# Shaping a minibinder against DNA polymerase III subunit chi

The target is subunit chi of DNA polymerase III, the enzyme that copies the bacterial chromosome, here from Gammaproteobacteria. The site spans helical residues such as Trp29, Asp49 and Trp53, a loop through Pro57, Phe60 and Pro62, and a further stretch that includes Asp68 and Glu72.

Target sequence: MTRIDFYILNSPSPEARLQYACRLAHKAWQQNRHVYLHCADEAEASQLDALLWSFRPDSFLPHALHSDQPNEAVVCGWGHDPSPHHDLLINLSNDTPDFFSRFNRLAEILVEHDPILVPARERFRFYRKRGYPLNTHQIRIAG

The binder has 64 residues and meets chi with two helices and the loop between them.

Starting binder: DVEELKEDIELREIGFIKFYKYYLEQVKEGSNKKVLKRYKIKLIEAIFIIKILKKIYKYLKKNQ

The predicted pose of the binder on its target:
Amino acid sequence: MTRIDFYILNSPSPEARLQYACRLAHKAWQQNRHVYLHCADEAEASQLDALLWSFRPDSFLPHALHSDQPNEAVVCGWGHDPSPHHDLLINLSNDTPDFFSRFNRLAEILVEHDPILVPARERFRFYRKRGYPLNTHQIRIAG
Amino acid sequence: DVEELKEDIELREIGFIKFYKYYLEQVKEGSNKKVLKRYKIKLIEAIFIIKILKKIYKYLKKNQ
């Protein structure tokens, strides 16, 4: 059954959310896990694709857009079928992806920004109502 | 920060070696050429950055 983690950042910044997504993807790669980043649209996927090269000095993280190589270790998609990924789904959209239950783990990342936070509360209630294992993590962004 | 610079260089070298090995495996498997080109460019950039950082570290350590 999919394990769902909510990472609650003490930042209002949507950019901080993307930075944290990159950190999660990097950690998963180091543990030999594949990652599918589900973006809201092509623009967000492209932004994230570029950020994965630059979010930290040692970010040598193999990744690709789904349109270029759907079977890479880390893939950015925005409405694609995530096959063959099944390890970690990072949801950056405002929707509940209908494929989320195919994954071992789902990460939701929240910031103090209502357009992200409000829909995410709806997804939290949905997962809880369905009986998925839910954990919440309070994350400090200040260095 | 001479110590922080030293750690940054070490992390970059470890990441570079792991990524270079991954790149060579992808070339052998015949992965998408656009993706391989991006990886090759990243590897070239990384060597250049590491070389510059090592020169800065050497200068700062000599003047410490």

All structures here are computed, and every change in binding reflects a prediction about the interface rather than a measurement. Each mutant is compared with its parent, the best design up to that point.

## 1. Ala46Tyr

The predicted consequence of Ala46Tyr is weakened binding. Ala46, in the binder's second helix, rests against chi's Phe60. Tyrosine keeps that contact and adds chi's Ser59, but the binder's Leu11 loses chi's Asp58. The ring may be too bulky for this spot, and the starting design remains the parent.

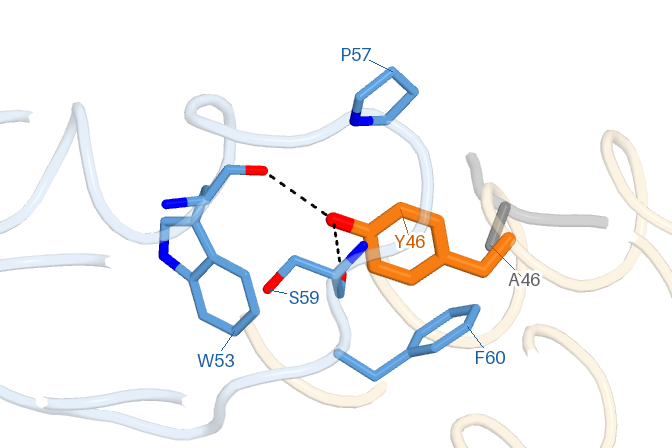
Ala46Tyr near chi's Trp53, Pro57, Ser59 and Phe60, with the old side chain gray, the new one orange and target residues blue. Here and below, any dashes link polar atoms that lie close in one sampled model; a bond that most other predictions lack is treated as absent in the text.

## 2. Phe16His

Predicted binding with Phe16His worsens. Phe16, in the first helix, also lies against chi's Phe60, whereas histidine only grazes it. A smaller, more polar ring is probably a poorer partner for that hydrophobic side chain, so phenylalanine stays.

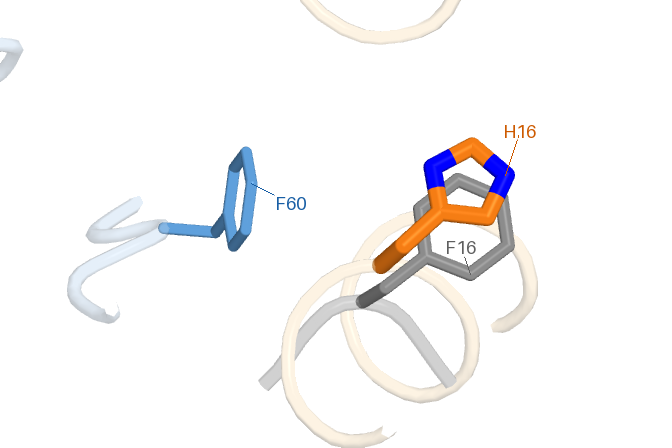
Phe16His beside the target's Phe60.

## 3. Tyr22Leu

Tyr22Leu is expected to make the design bind chi far worse. In the first helix, Tyr22 contacts the target's Trp29, Pro62 and Glu72, and hydrogen-bonds to the glutamate. The mutant cannot be placed reliably, so its contacts are unknown. Leucine offers neither a flat ring nor a hydrogen-bond donor, and either could matter. Tyrosine is kept.

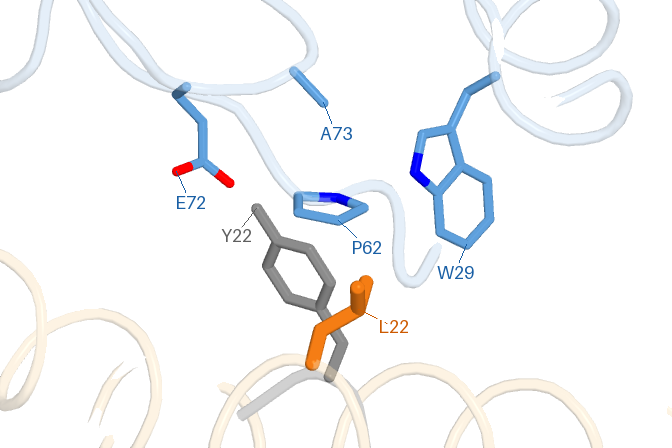
Tyr22Leu with the target's Trp29, Pro62, Glu72 and Ala73.

## 4. Arg12Glu/Ser31Lys

In the model, Arg12Glu/Ser31Lys leaves binding about the same. Glutamate in the first helix gives up arginine's hydrogen bond to the backbone of chi's Pro57. It touches chi's Phe60 and Asp58 instead, bringing two negative charges together. In the binder's loop, Ser31 hardly reaches chi's Gln69, while lysine lies against it and forms a salt bridge with chi's Glu72. A loss and a gain may cancel, and neither substitution is carried forward.

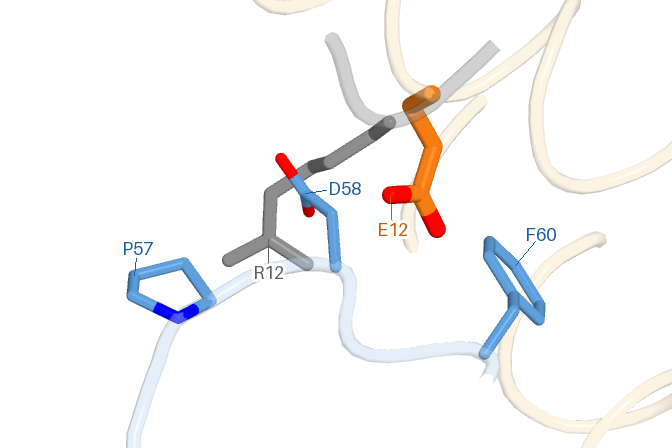
Arg12Glu near the target's Pro57, Asp58 and Phe60.

## 5. Asp8Lys/Gly15Phe

Computed binding with Asp8Lys/Gly15Phe improves. Both positions are in the first helix. Asp8 only skims chi's Pro57, and lysine makes no lasting contact. Gly15 scarcely meets chi's Phe60, but phenylalanine reaches the target's His26, Gln30, Asp58 and Phe60. The binder's Lys18 also gains a hydrogen bond to chi's Asn32, though its Leu11 and Val35 lose contacts.

The ring appears to fill empty space, but this pair alone cannot assign the credit. The double mutant becomes the parent.

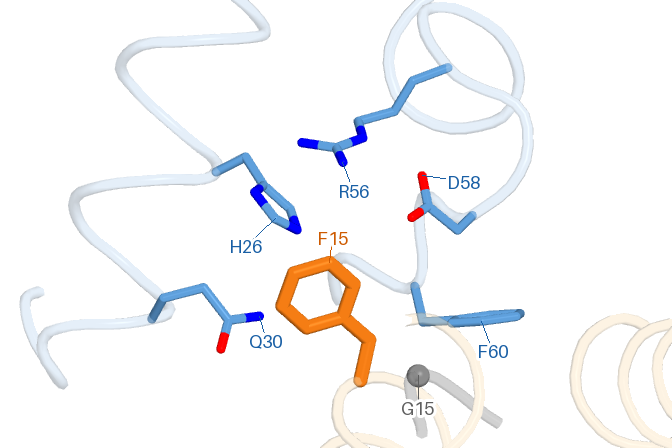
Gly15Phe among the target's His26, Gln30, Arg56, Asp58 and Phe60.

## 6. Phe15Leu

Phe15Leu is predicted to make the design a worse binder. Leucine retains chi's Phe60 but loses His26, Gln30 and Asp58, and the binder's Phe16 and Tyr22 slip off chi's Phe60 and Trp29, respectively. Hydrophobicity alone seems insufficient without the ring's reach. Phe15 stays.

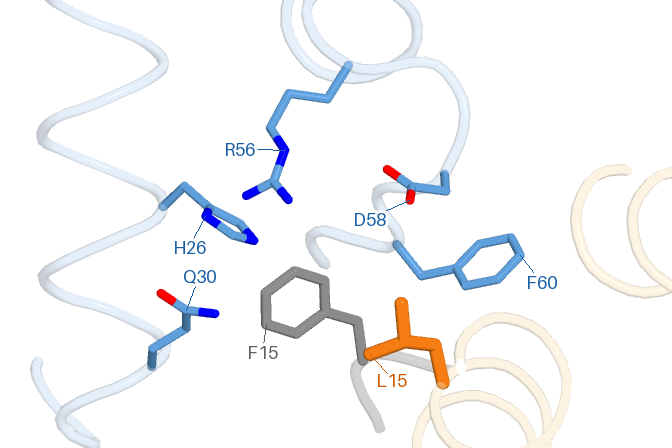
Phe15Leu with the target's His26, Gln30, Arg56, Asp58 and Phe60.

## 7. Leu11Phe/Lys42His

The modelled result of Leu11Phe/Lys42His is weaker binding. In the first helix, Phe11 settles against chi's Asp58, which leucine only brushes in this parent. Meanwhile, the binder's Phe15 loses Asp58 and its Phe16 loses chi's Phe60. In the second helix, His42 keeps lysine's contacts with chi's Trp53 and Phe60 but drops the hydrogen bond to the Trp53 backbone. Crowding or the missing bond could be responsible, and the parent stands.

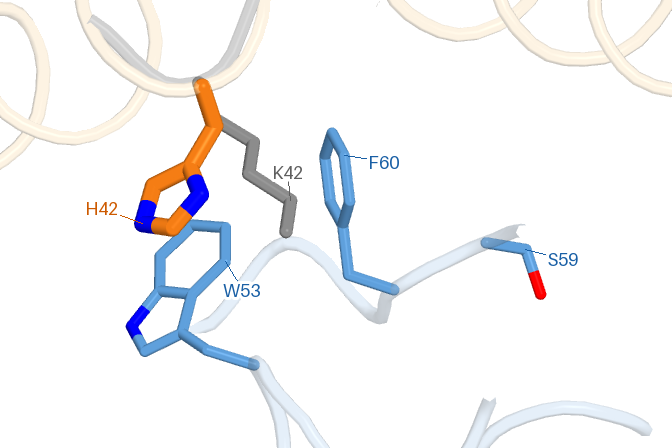
Lys42His beside the target's Trp53, Ser59 and Phe60.

## 8. Asp1Asn

With Asp1Asn, predicted binding improves. The substitution removes a negative charge at the binder's N-terminus, where neither side chain holds a contact with chi. The binder's Lys42 gains a hydrogen bond to the backbone of chi's Ser59, but the contacts do not explain how the terminus would cause this. The mutant becomes the parent.

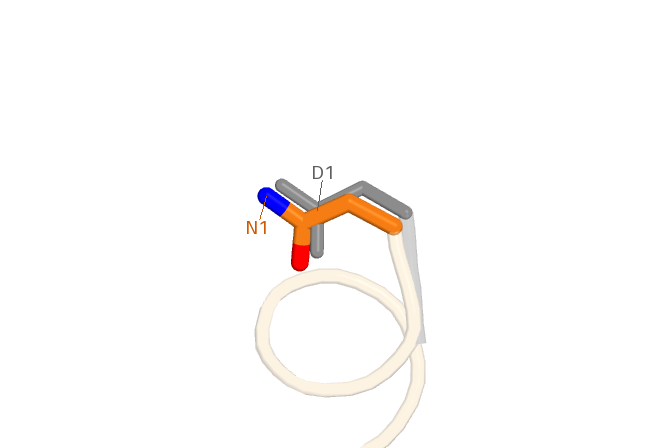
Asp1Asn, with no target residue close enough to be drawn.

## 9. Tyr22His

By prediction, Tyr22His makes the design bind about as well as its parent. Histidine gives up a contact with chi's Ala73 but keeps Trp29, Pro62 and the hydrogen bond to Glu72. Given the leucine result, this suggests that the position needs a flat ring with a donor, though not necessarily tyrosine. With nothing gained, Tyr22 remains.

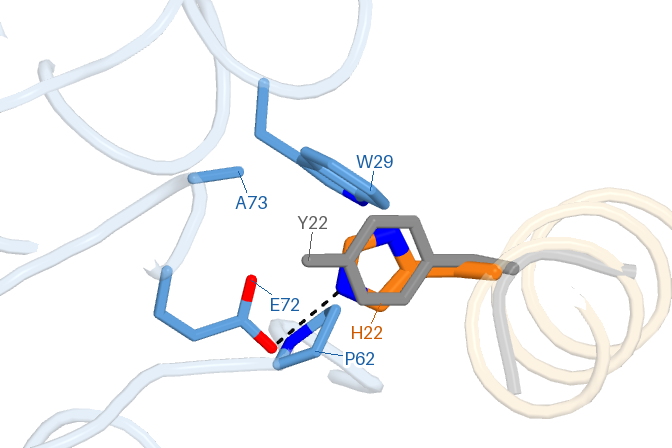
Tyr22His against the target's Trp29, Pro62, Glu72 and Ala73.

## 10. Gln26Glu

The expected consequence of Gln26Glu is weakened binding. The binder's Gln26, in the first helix, sits just at the edge of chi's Gln69 and Glu72. Glutamate gains a hydrogen bond to Gln69 but puts a negative charge close to Glu72, and the binder's Lys42 loses its bond to chi's Ser59. Repulsion plausibly outweighs the new bond, so glutamine stays.

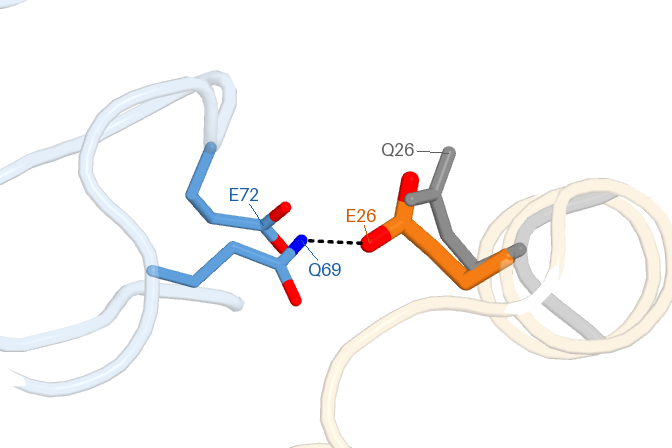
Gln26Glu near the target's Gln69 and Glu72.

## 11. Ser31Thr

Modelled binding with Ser31Thr worsens sharply. Threonine in the binder's loop makes fuller contact with chi's Gln69 than serine does. Elsewhere, however, the binder's Arg12 and Phe16 lose chi's Phe60, and its Lys18 loses the bond to chi's Asn32. Since the longer lysine was tolerated here alongside Arg12Glu, branching next to the backbone is a likelier problem than size. Ser31 is retained.

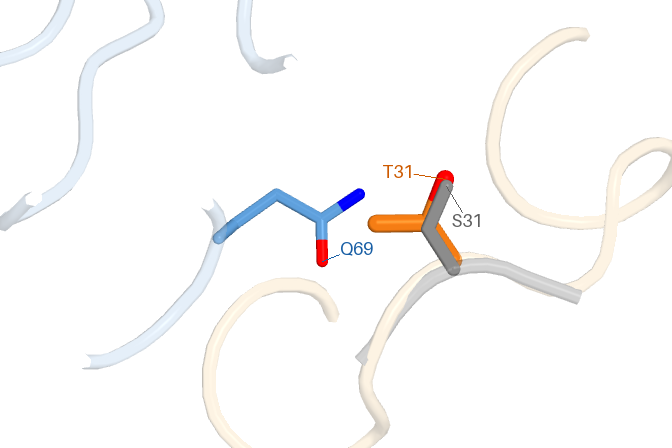
Ser31Thr beside the target's Gln69.

## 12. Arg12Met/Tyr22Arg

Arg12Met/Tyr22Arg is predicted to make the design bind far worse, and the mutant has no dependable placement on chi. Methionine cannot supply arginine's hydrogen bond to chi's Pro57 backbone. Arg22 could in principle pair with chi's Glu72, but lacks the aromatic ring that lay against Trp29 and Pro62. This fits a need for a ring at 22, although the two effects cannot be separated. The parent is unchanged.

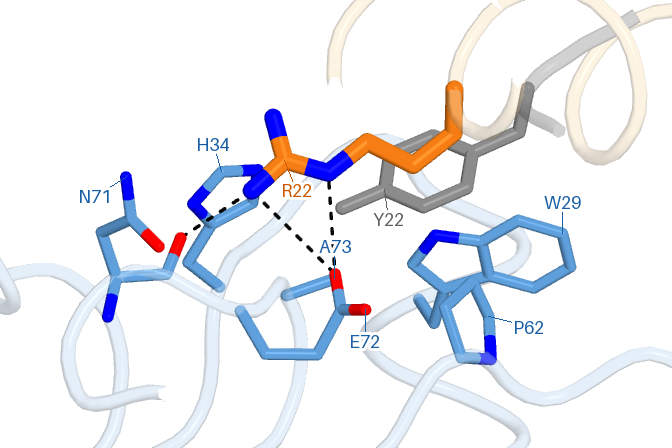
Tyr22Arg with the target's Trp29, His34, Pro62, Asn71, Glu72 and Ala73.

## 13. Arg38Asn/Ala46Val

The computed effect of Arg38Asn/Ala46Val is greatly weakened binding. From the second helix, Arg38 forms a salt bridge with chi's Asp49, hydrogen-bonds to its His63 and leans on its Trp53. The short, neutral asparagine keeps none of these. Val46 still touches chi's Phe60, but the binder's Arg12 and Phe16 no longer do. Lost polar contacts and added bulk may both contribute, and neither substitution is kept.

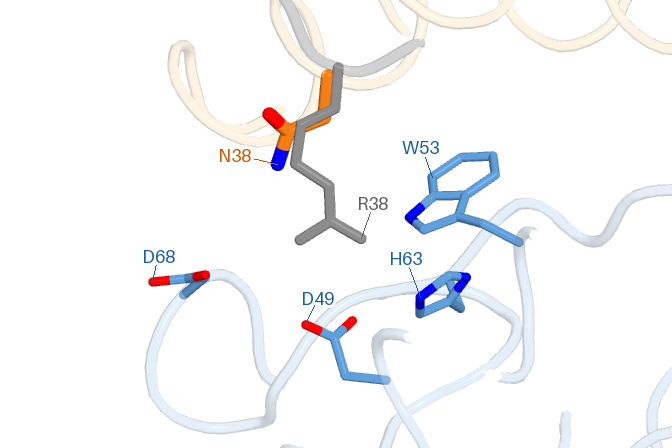
Arg38Asn near the target's Asp49, Trp53, His63 and Asp68.

## 14. Phe15Gly

Predicted binding with Phe15Gly worsens. Glycine abandons chi's His26, Gln30 and Asp58 and is left with a glancing contact to Phe60. Because the binder's Lys8 is still present, this reversal isolates the ring and supports its part in the gain from Asp8Lys/Gly15Phe. Phe15 stays in the parent.

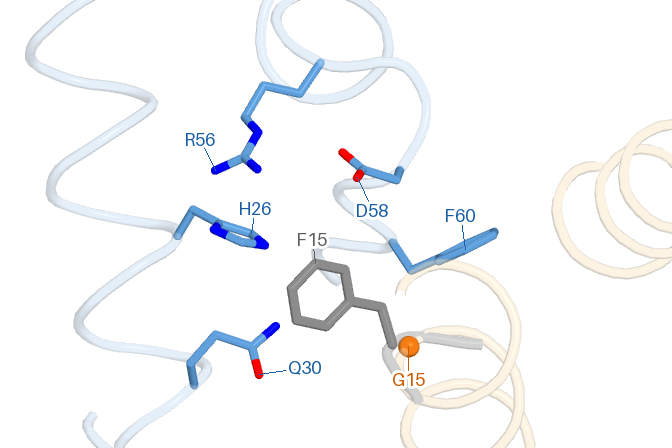
Phe15Gly with the target's His26, Gln30, Arg56, Asp58 and Phe60.

## 15. Lys42Arg

Lys42Arg is expected to make the design bind much as before. Like lysine, arginine lies against chi's Trp53 and Phe60 and hydrogen-bonds to the Ser59 backbone. Its added bond to the Trp53 backbone brings no evident benefit. Either long, basic side chain seems to suit the position, and lysine is retained.

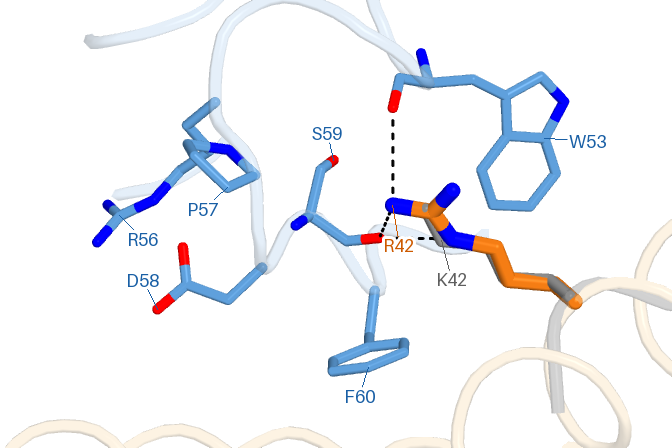
Lys42Arg beside the target's Trp53 and the loop from Arg56 to Phe60.

## 16. Ala46Gly

The predicted consequence of Ala46Gly is strengthened binding. Removing the methyl group leaves only a marginal contact with chi's Phe60, and no new contact explains the gain. Since tyrosine here also fared worse than alanine, one inference is that Phe60 sits best when given room. The substitution is carried forward.

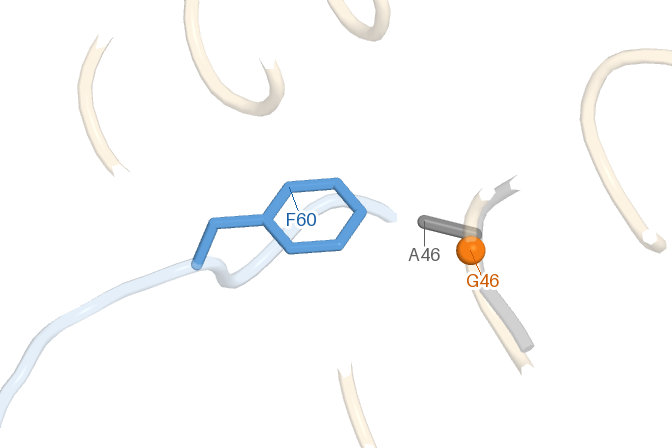
Ala46Gly beside the target's Phe60.

## The best design

The best design carries Asp1Asn/Asp8Lys/Gly15Phe/Ala46Gly. It is predicted to bind far better than the starting design, with a confidently modelled interface.

Final binder: NVEELKEKIELREIFFIKFYKYYLEQVKEGSNKKVLKRYKIKLIEGIFIIKILKKIYKYLKKNQ

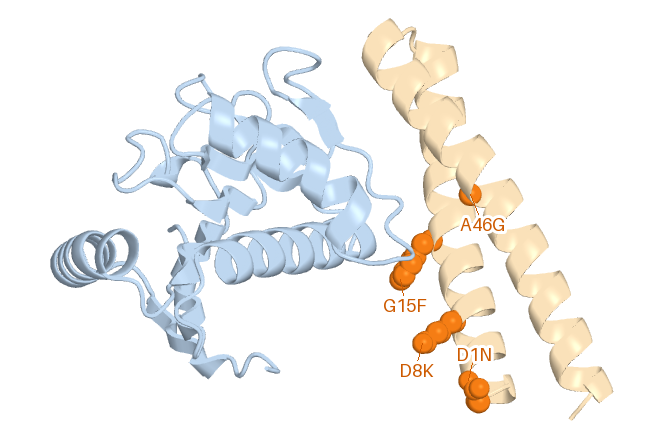
The final complex, with the target pale blue, the binder pale orange and the side chains that differ from the start as orange spheres.

## What chi wants from a binder

The predictions favor an aromatic cluster around chi's Phe60, built from the binder's Phe15, Phe16 and Phe19, with glycine at 46. At binder position 22, they favor a ring that can lie against chi's Trp29 and Pro62 while donating a hydrogen bond to Glu72, as tyrosine and histidine both do. The binder's Tyr39 also bonds to Glu72, although neither it nor Phe19 was varied.

Long, basic side chains provide much of the polar contact. The binder's Arg38 and Lys34 pair with chi's Asp49 and Asp68, respectively, while Arg12, Lys18 and lysine or arginine at 42 reach the target's backbone. The binder's Asn32 ties its loop to chi's Asp68 and Gln69. The individual worth of most of these contacts is untested.

On the binder, the predictions argue against bulk at 46, leucine or glycine at 15, histidine at 16, leucine at 22, threonine at 31 and a negative charge at 26, next to chi's Glu72.